Side-chain replacements in a minibinder against a putative Se/S carrier protein

The starting design is a 70-residue minibinder with three helices, the first two of which lie against a bacterial putative Se/S carrier protein-like domain-containing protein. Every structure and binding effect described here is a computational prediction, not a measurement.

Target sequence: MTGKPDYLIALFNSVSHVIRAERILNGQGIPHKIVPVPKHISSDCGVCIRFLPEYRDQIIQKLEGKTEIIEIREL

Starting binder: NDEEDLIEEIERIIRILIERYPDDRDKARRVIEKFLDEFEENGNDIVRKYKERILRIFEKWLEEGGDDDQ

Here is the predicted structure of the unmutated complex.
Amino acid sequence: MTGKPDYLIALFNSVSHVIRAERILNGQGIPHKIVPVPKHISSDCGVCIRFLPEYRDQIIQKLEGKTEIIEIREL
Amino acid sequence: NDEEDLIEEIERIIRILIERYPDDRDKARRVIEKFLDEFEENGNDIVRKYKERILRIFEKWLEEGGDDDQ
């Protein structure tokens, strides 16, 4: 009955950018998960990073200048 | 143990990509090859060292239809 949390996804230009981002977030202890890009979203990369909205600003700040997030969308 | 963690992450991503493009093996191949080439061009020794293993896992899955998860 109670819904699961509303996740966000960060889209990246390539799998290399996703891996770089994932390792940075792991080093910072920020909860996240690599998941497939939803089928209704076109992507050349195929994978993205899923996270809870409460970490949005932290993720943006930690990745700034290191790997570029293309877009953040609702999952 | 950064090396082992990266290899495990790359293998997990390959599995996700194969499952994401189950009917378009050429697309999955292109995406995987692109990221391996990008890592190799950037001087990533881990990808260069394990590239043959990574590609062998991918090709095995493509040849066997992706159902062999031994």

Helix 1 covers a hydrophobic patch formed by target V15, I19, I34, P36 and V47, while helix 2 meets the stretch from target S14 to I19. Each candidate is made from the running best, initially this design.

The first candidate is R20H+F35M. Binder R20, in helix 1, rests on target P36 and K39 and hydrogen-bonds to the V37 backbone; binder F35, in helix 2, covers target V15 and I19. In silico, affinity is on par with the running best, so neither replacement stays. Histidine keeps only P36, and methionine meets target V15 and S16. The lost contacts may be minor, or the changes may offset each other.

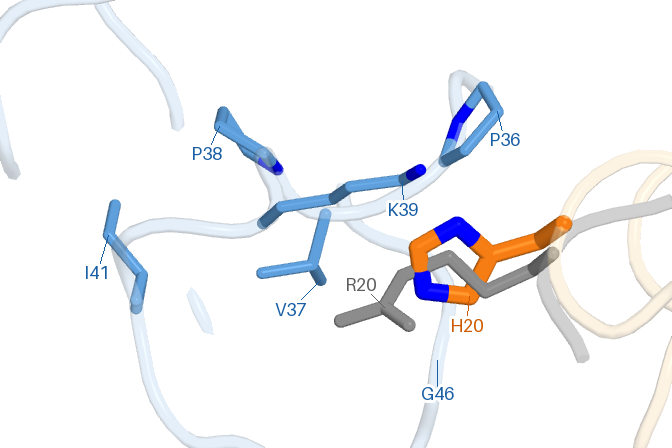
R20H near target P36, V37 and K39, with the old side chain gray, the new one orange and target residues blue. Each close-up shows one of several predicted models, with close polar atoms joined by dashes; the description keeps to bonds found in a majority of the models.

Next comes I13Y+V31Y. Binder I13, in helix 1, sits among target V15, I19, I34 and V47, while binder V31, in helix 2, grazes target V15, D44 and C45. The target is predicted to be bound far worse, and the pair is dropped. No reliable pose emerges. Crowding is plausible, though neither tyrosine can be singled out.

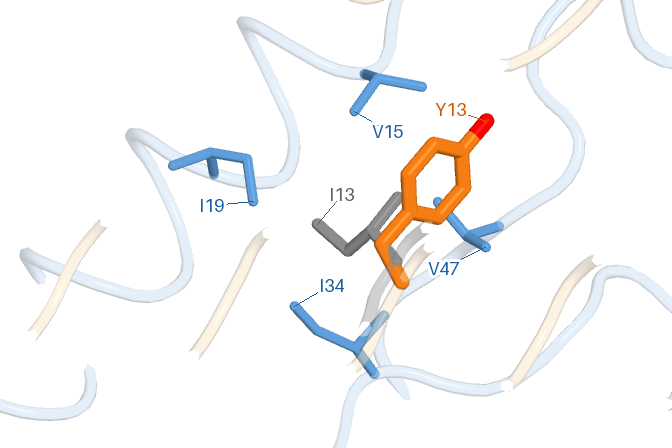
I13Y with target V15, I19, I34 and V47.

F39L replaces a helix 2 ring lying against target S16 and I19. Predicted binding holds, and the running best is unchanged. Leucine only brushes S16, while binder R12 gains a salt bridge to target E22. The ring seems dispensable.

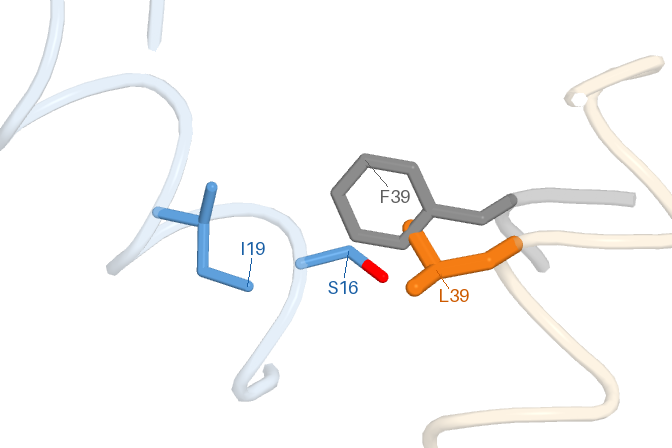
F39L beside target S16 and I19.

E9L changes a helix 1 glutamate close to target E22. Taken alone, this variant is expected to bind more tightly, and it becomes the running best. Leucine lies against target I19 and E22, probably trading repulsion between like charges for nonpolar contact.

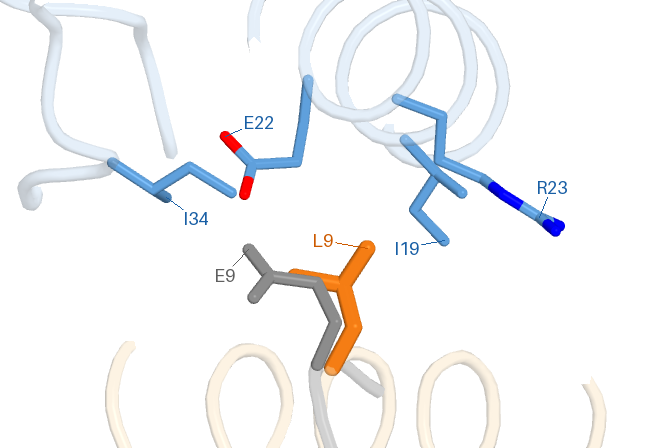
E9L with target I19, E22 and R23.

In V31L+F35A, the outgoing valine touches target C45 and the phenylalanine target V15. Computed affinity improves, and both replacements carry forward. Those contacts persist, the binder A35 backbone hydrogen-bonds to target S16, binder L6 and L9 reach target R23, and binder F39 reaches target R20. The pair may let the helices settle closer.

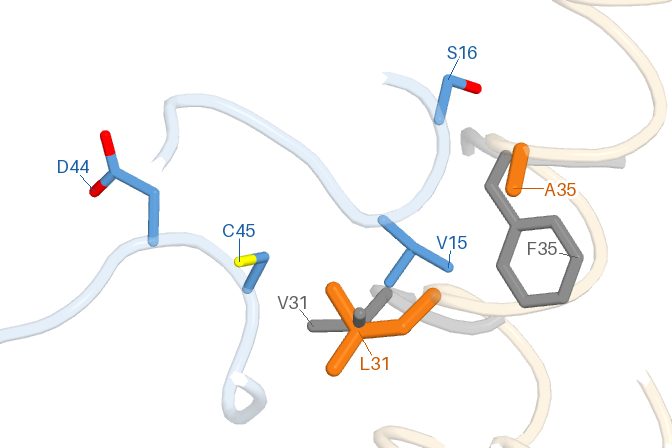
V31L+F35A near target V15, S16, D44 and C45.

F39L+K49E revisits binder F39, now against target S16, I19 and R20, and reverses a helix 3 charge with no lasting target contact. The target is predicted to be bound about as well as before, so the pair is set aside. Leucine keeps S16 and I19, and binder E49 finds no partner, suggesting that the ring's contact with target R20 adds little.

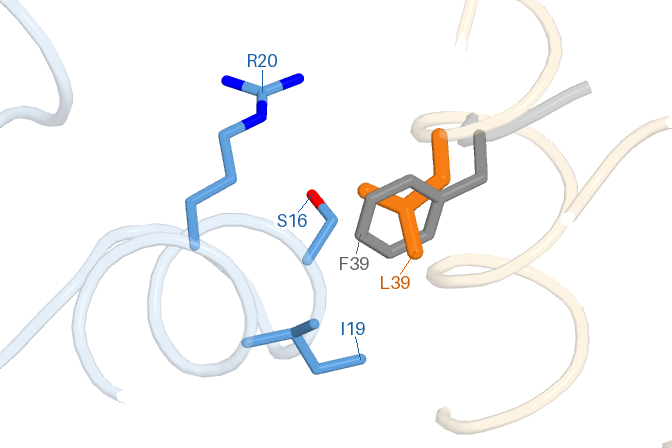
F39L with target S16, I19 and R20.

L9T+E38D alters the leucine touching target I19, E22 and R23, and a helix 2 glutamate hydrogen-bonded to target S14 and S16. Modelled binding holds, and neither is adopted. Threonine hydrogen-bonds to E22, perhaps making up for lost packing, while aspartate retains the S16 bond.

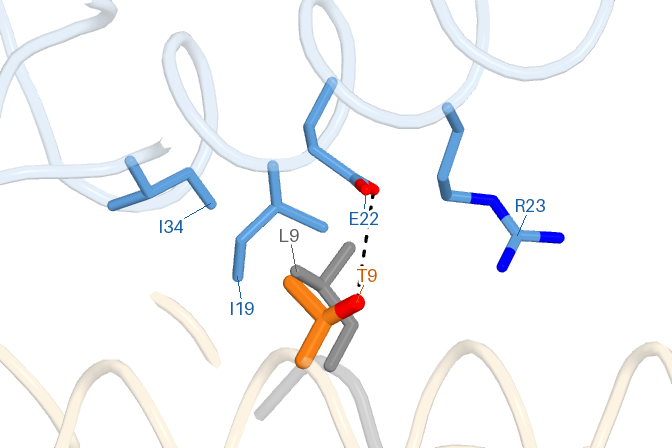
L9T near target I19, E22 and R23.

In D2V+Y21R, the helix 1 aspartate starts out salt-bridged to target R23, and the loop tyrosine rests on target G46. This variant is expected to bind less tightly and is discarded. Valine scarcely reaches R23, and arginine makes no stable contact. Binder I13 gains target V47, while binder F39 loses target R20. Losing either the bridge or the tyrosine contact could explain the decline.

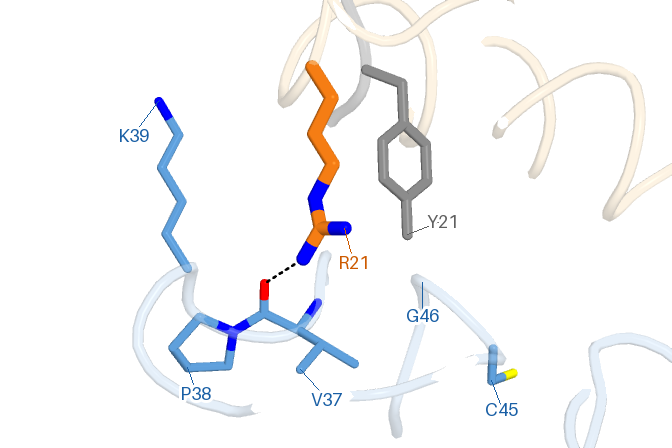
Y21R with target V37, P38, K39, C45 and G46.

I13V+F39L trims the isoleucine on target V15, I19 and I34 and the phenylalanine on target S16, I19 and R20. In silico, affinity improves, giving a new running best. Valine touches its neighbors only lightly, leucine keeps S16 and I19, and binder L17 gains target V15. F39L was neutral earlier, which points to I13V or the combination, perhaps through a closer fit of helix 1.

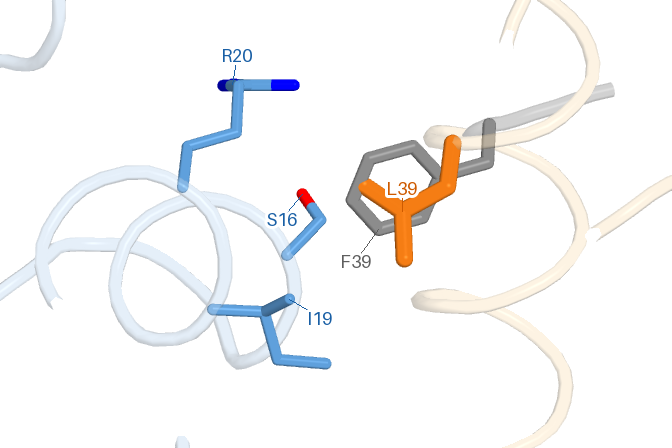
F39L against target S16, I19 and R20.

N42E replaces a helix 2 asparagine at the fringe of target R20. The target is predicted to be bound about equally well, and the running best stands. Glutamate also just grazes the arginine, so the opposite charges apparently gain little here.

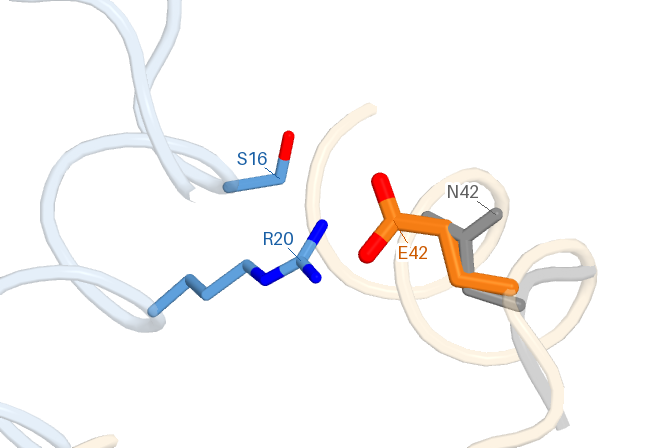
N42E near target S16 and R20.

E11L+N42E combines that replacement with one at a helix 1 position lacking regular target contact. Predicted binding improves, and both are kept. Binder E42 now forms a salt bridge with target R20, while binder L11 stays off the interface. Since N42E alone was neutral, E11L appears to matter, possibly by stabilizing the helix or changing the overall charge; the contacts do not show how.

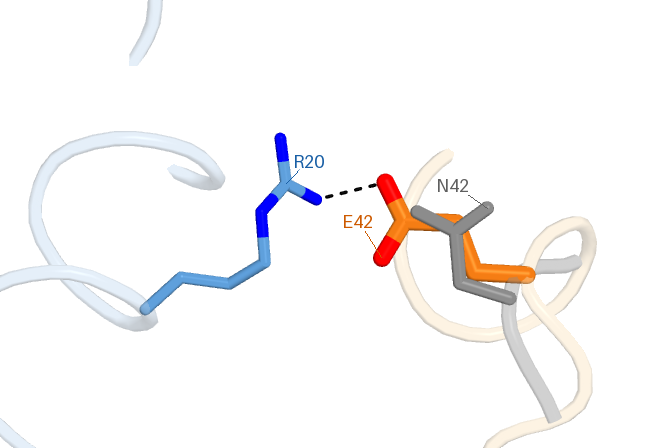
N42E beside target R20.

N44E changes a loop asparagine that lightly touches target R23. Taken alone, the variant is expected to bind about as tightly as the running best, and it is not retained. Glutamate does form a salt bridge with R23, but the cost of shedding water may cancel the benefit.

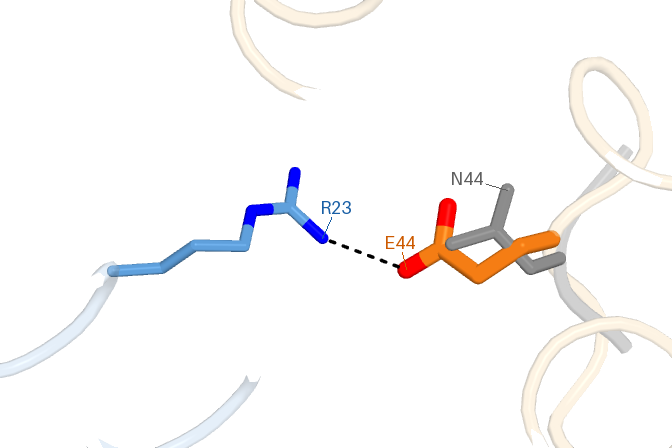
N44E beside target R23.

Y21E+E38K replaces the tyrosine on target G46 and the glutamate bonded to target S14 and S16. Computed affinity declines sharply, and the candidate is dropped. Binder E21 has no consistent partner, and K38 merely skims target D44. Binder R20, L31 and A35 lose target K39, C45 and V15, respectively, although binder L39 gains V15. Removing both original interactions probably shifts the binder.

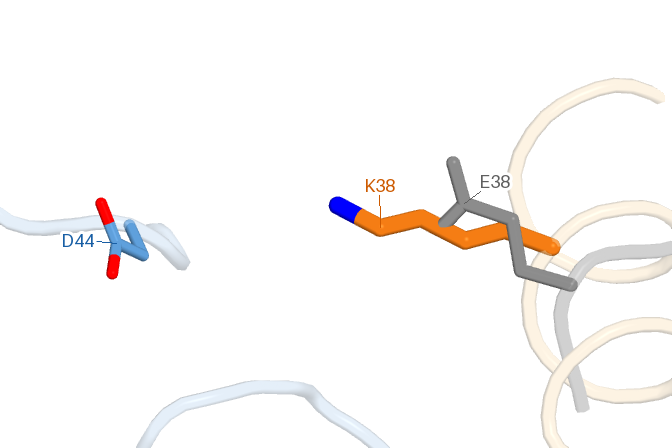
E38K near target D44, with the old binder laid onto the new pose.

I16W+A35Y enlarges a helix 1 residue lying on target I34, P36 and V47, and the alanine against target V15 and S16. The target is predicted to be bound far worse, so neither carries forward. There is no trustworthy pose to inspect, but one or both rings may be too large.

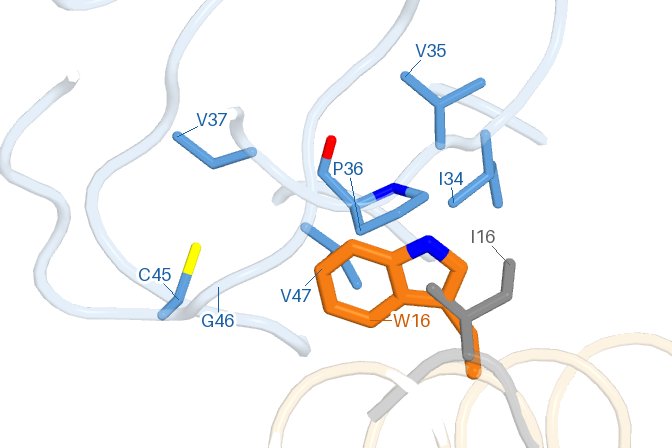
I16W near target I34, P36 and V47, with the variant laid onto the earlier design's pose.

E38D shortens the glutamate bonded to target S14 and S16. Modelled binding holds, and glutamate stays. Aspartate loses S14 but still touches and hydrogen-bonds to S16, which may be enough.

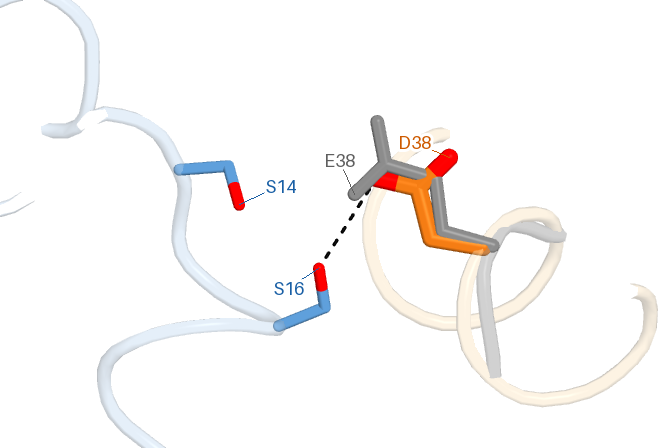
E38D with target S14 and S16.

W61Y swaps an aromatic in helix 3 that makes no sustained target contact. The variant is expected to bind about as tightly, leaving the running best in place. Tyrosine is likewise away from the interface, which probably explains the indifference.

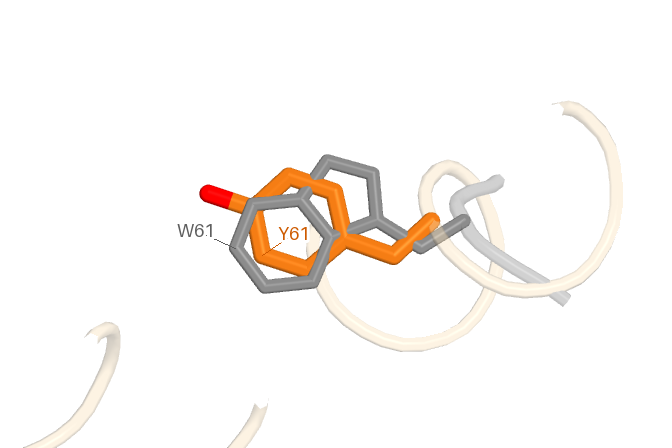
W61Y, with no target residue close enough to be drawn.

The best design overall carries E9L+E11L+I13V+V31L+F35A+F39L+N42E. It has a confidently modelled interface and is predicted to bind far better than the start.

Final binder: NDEEDLIELILRVIRILIERYPDDRDKARRLIEKALDELEEEGNDIVRKYKERILRIFEKWLEEGGDDDQ

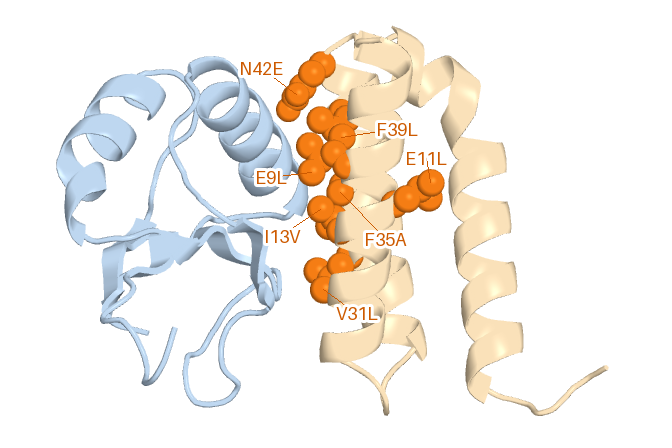
The whole final complex, with the target pale blue, the binder pale orange and side chains that differ from the start as orange spheres.

Against this target, the predictions favor a nonpolar center of modest bulk. Binder I16 and L17 cover target V15, I34, P36 and V47, L31 meets target C45, and L39 meets target S16 and I19. Small residues suit binder positions 13 and 35, though each arrived with a second replacement. Binder position 9, facing target E22, does better with leucine or threonine than with glutamate.

Around that center, the predictions favor an acid of either length at binder position 38 for target S16, and E42 for target R20 when accompanied by L11. Binder D2 and Y21 are worth keeping, although the evidence comes from paired replacements. The things to avoid are large aromatics introduced together at 13 and 31 or at 16 and 35, and a charge at 21 combined with loss of the acid at 2 or 38.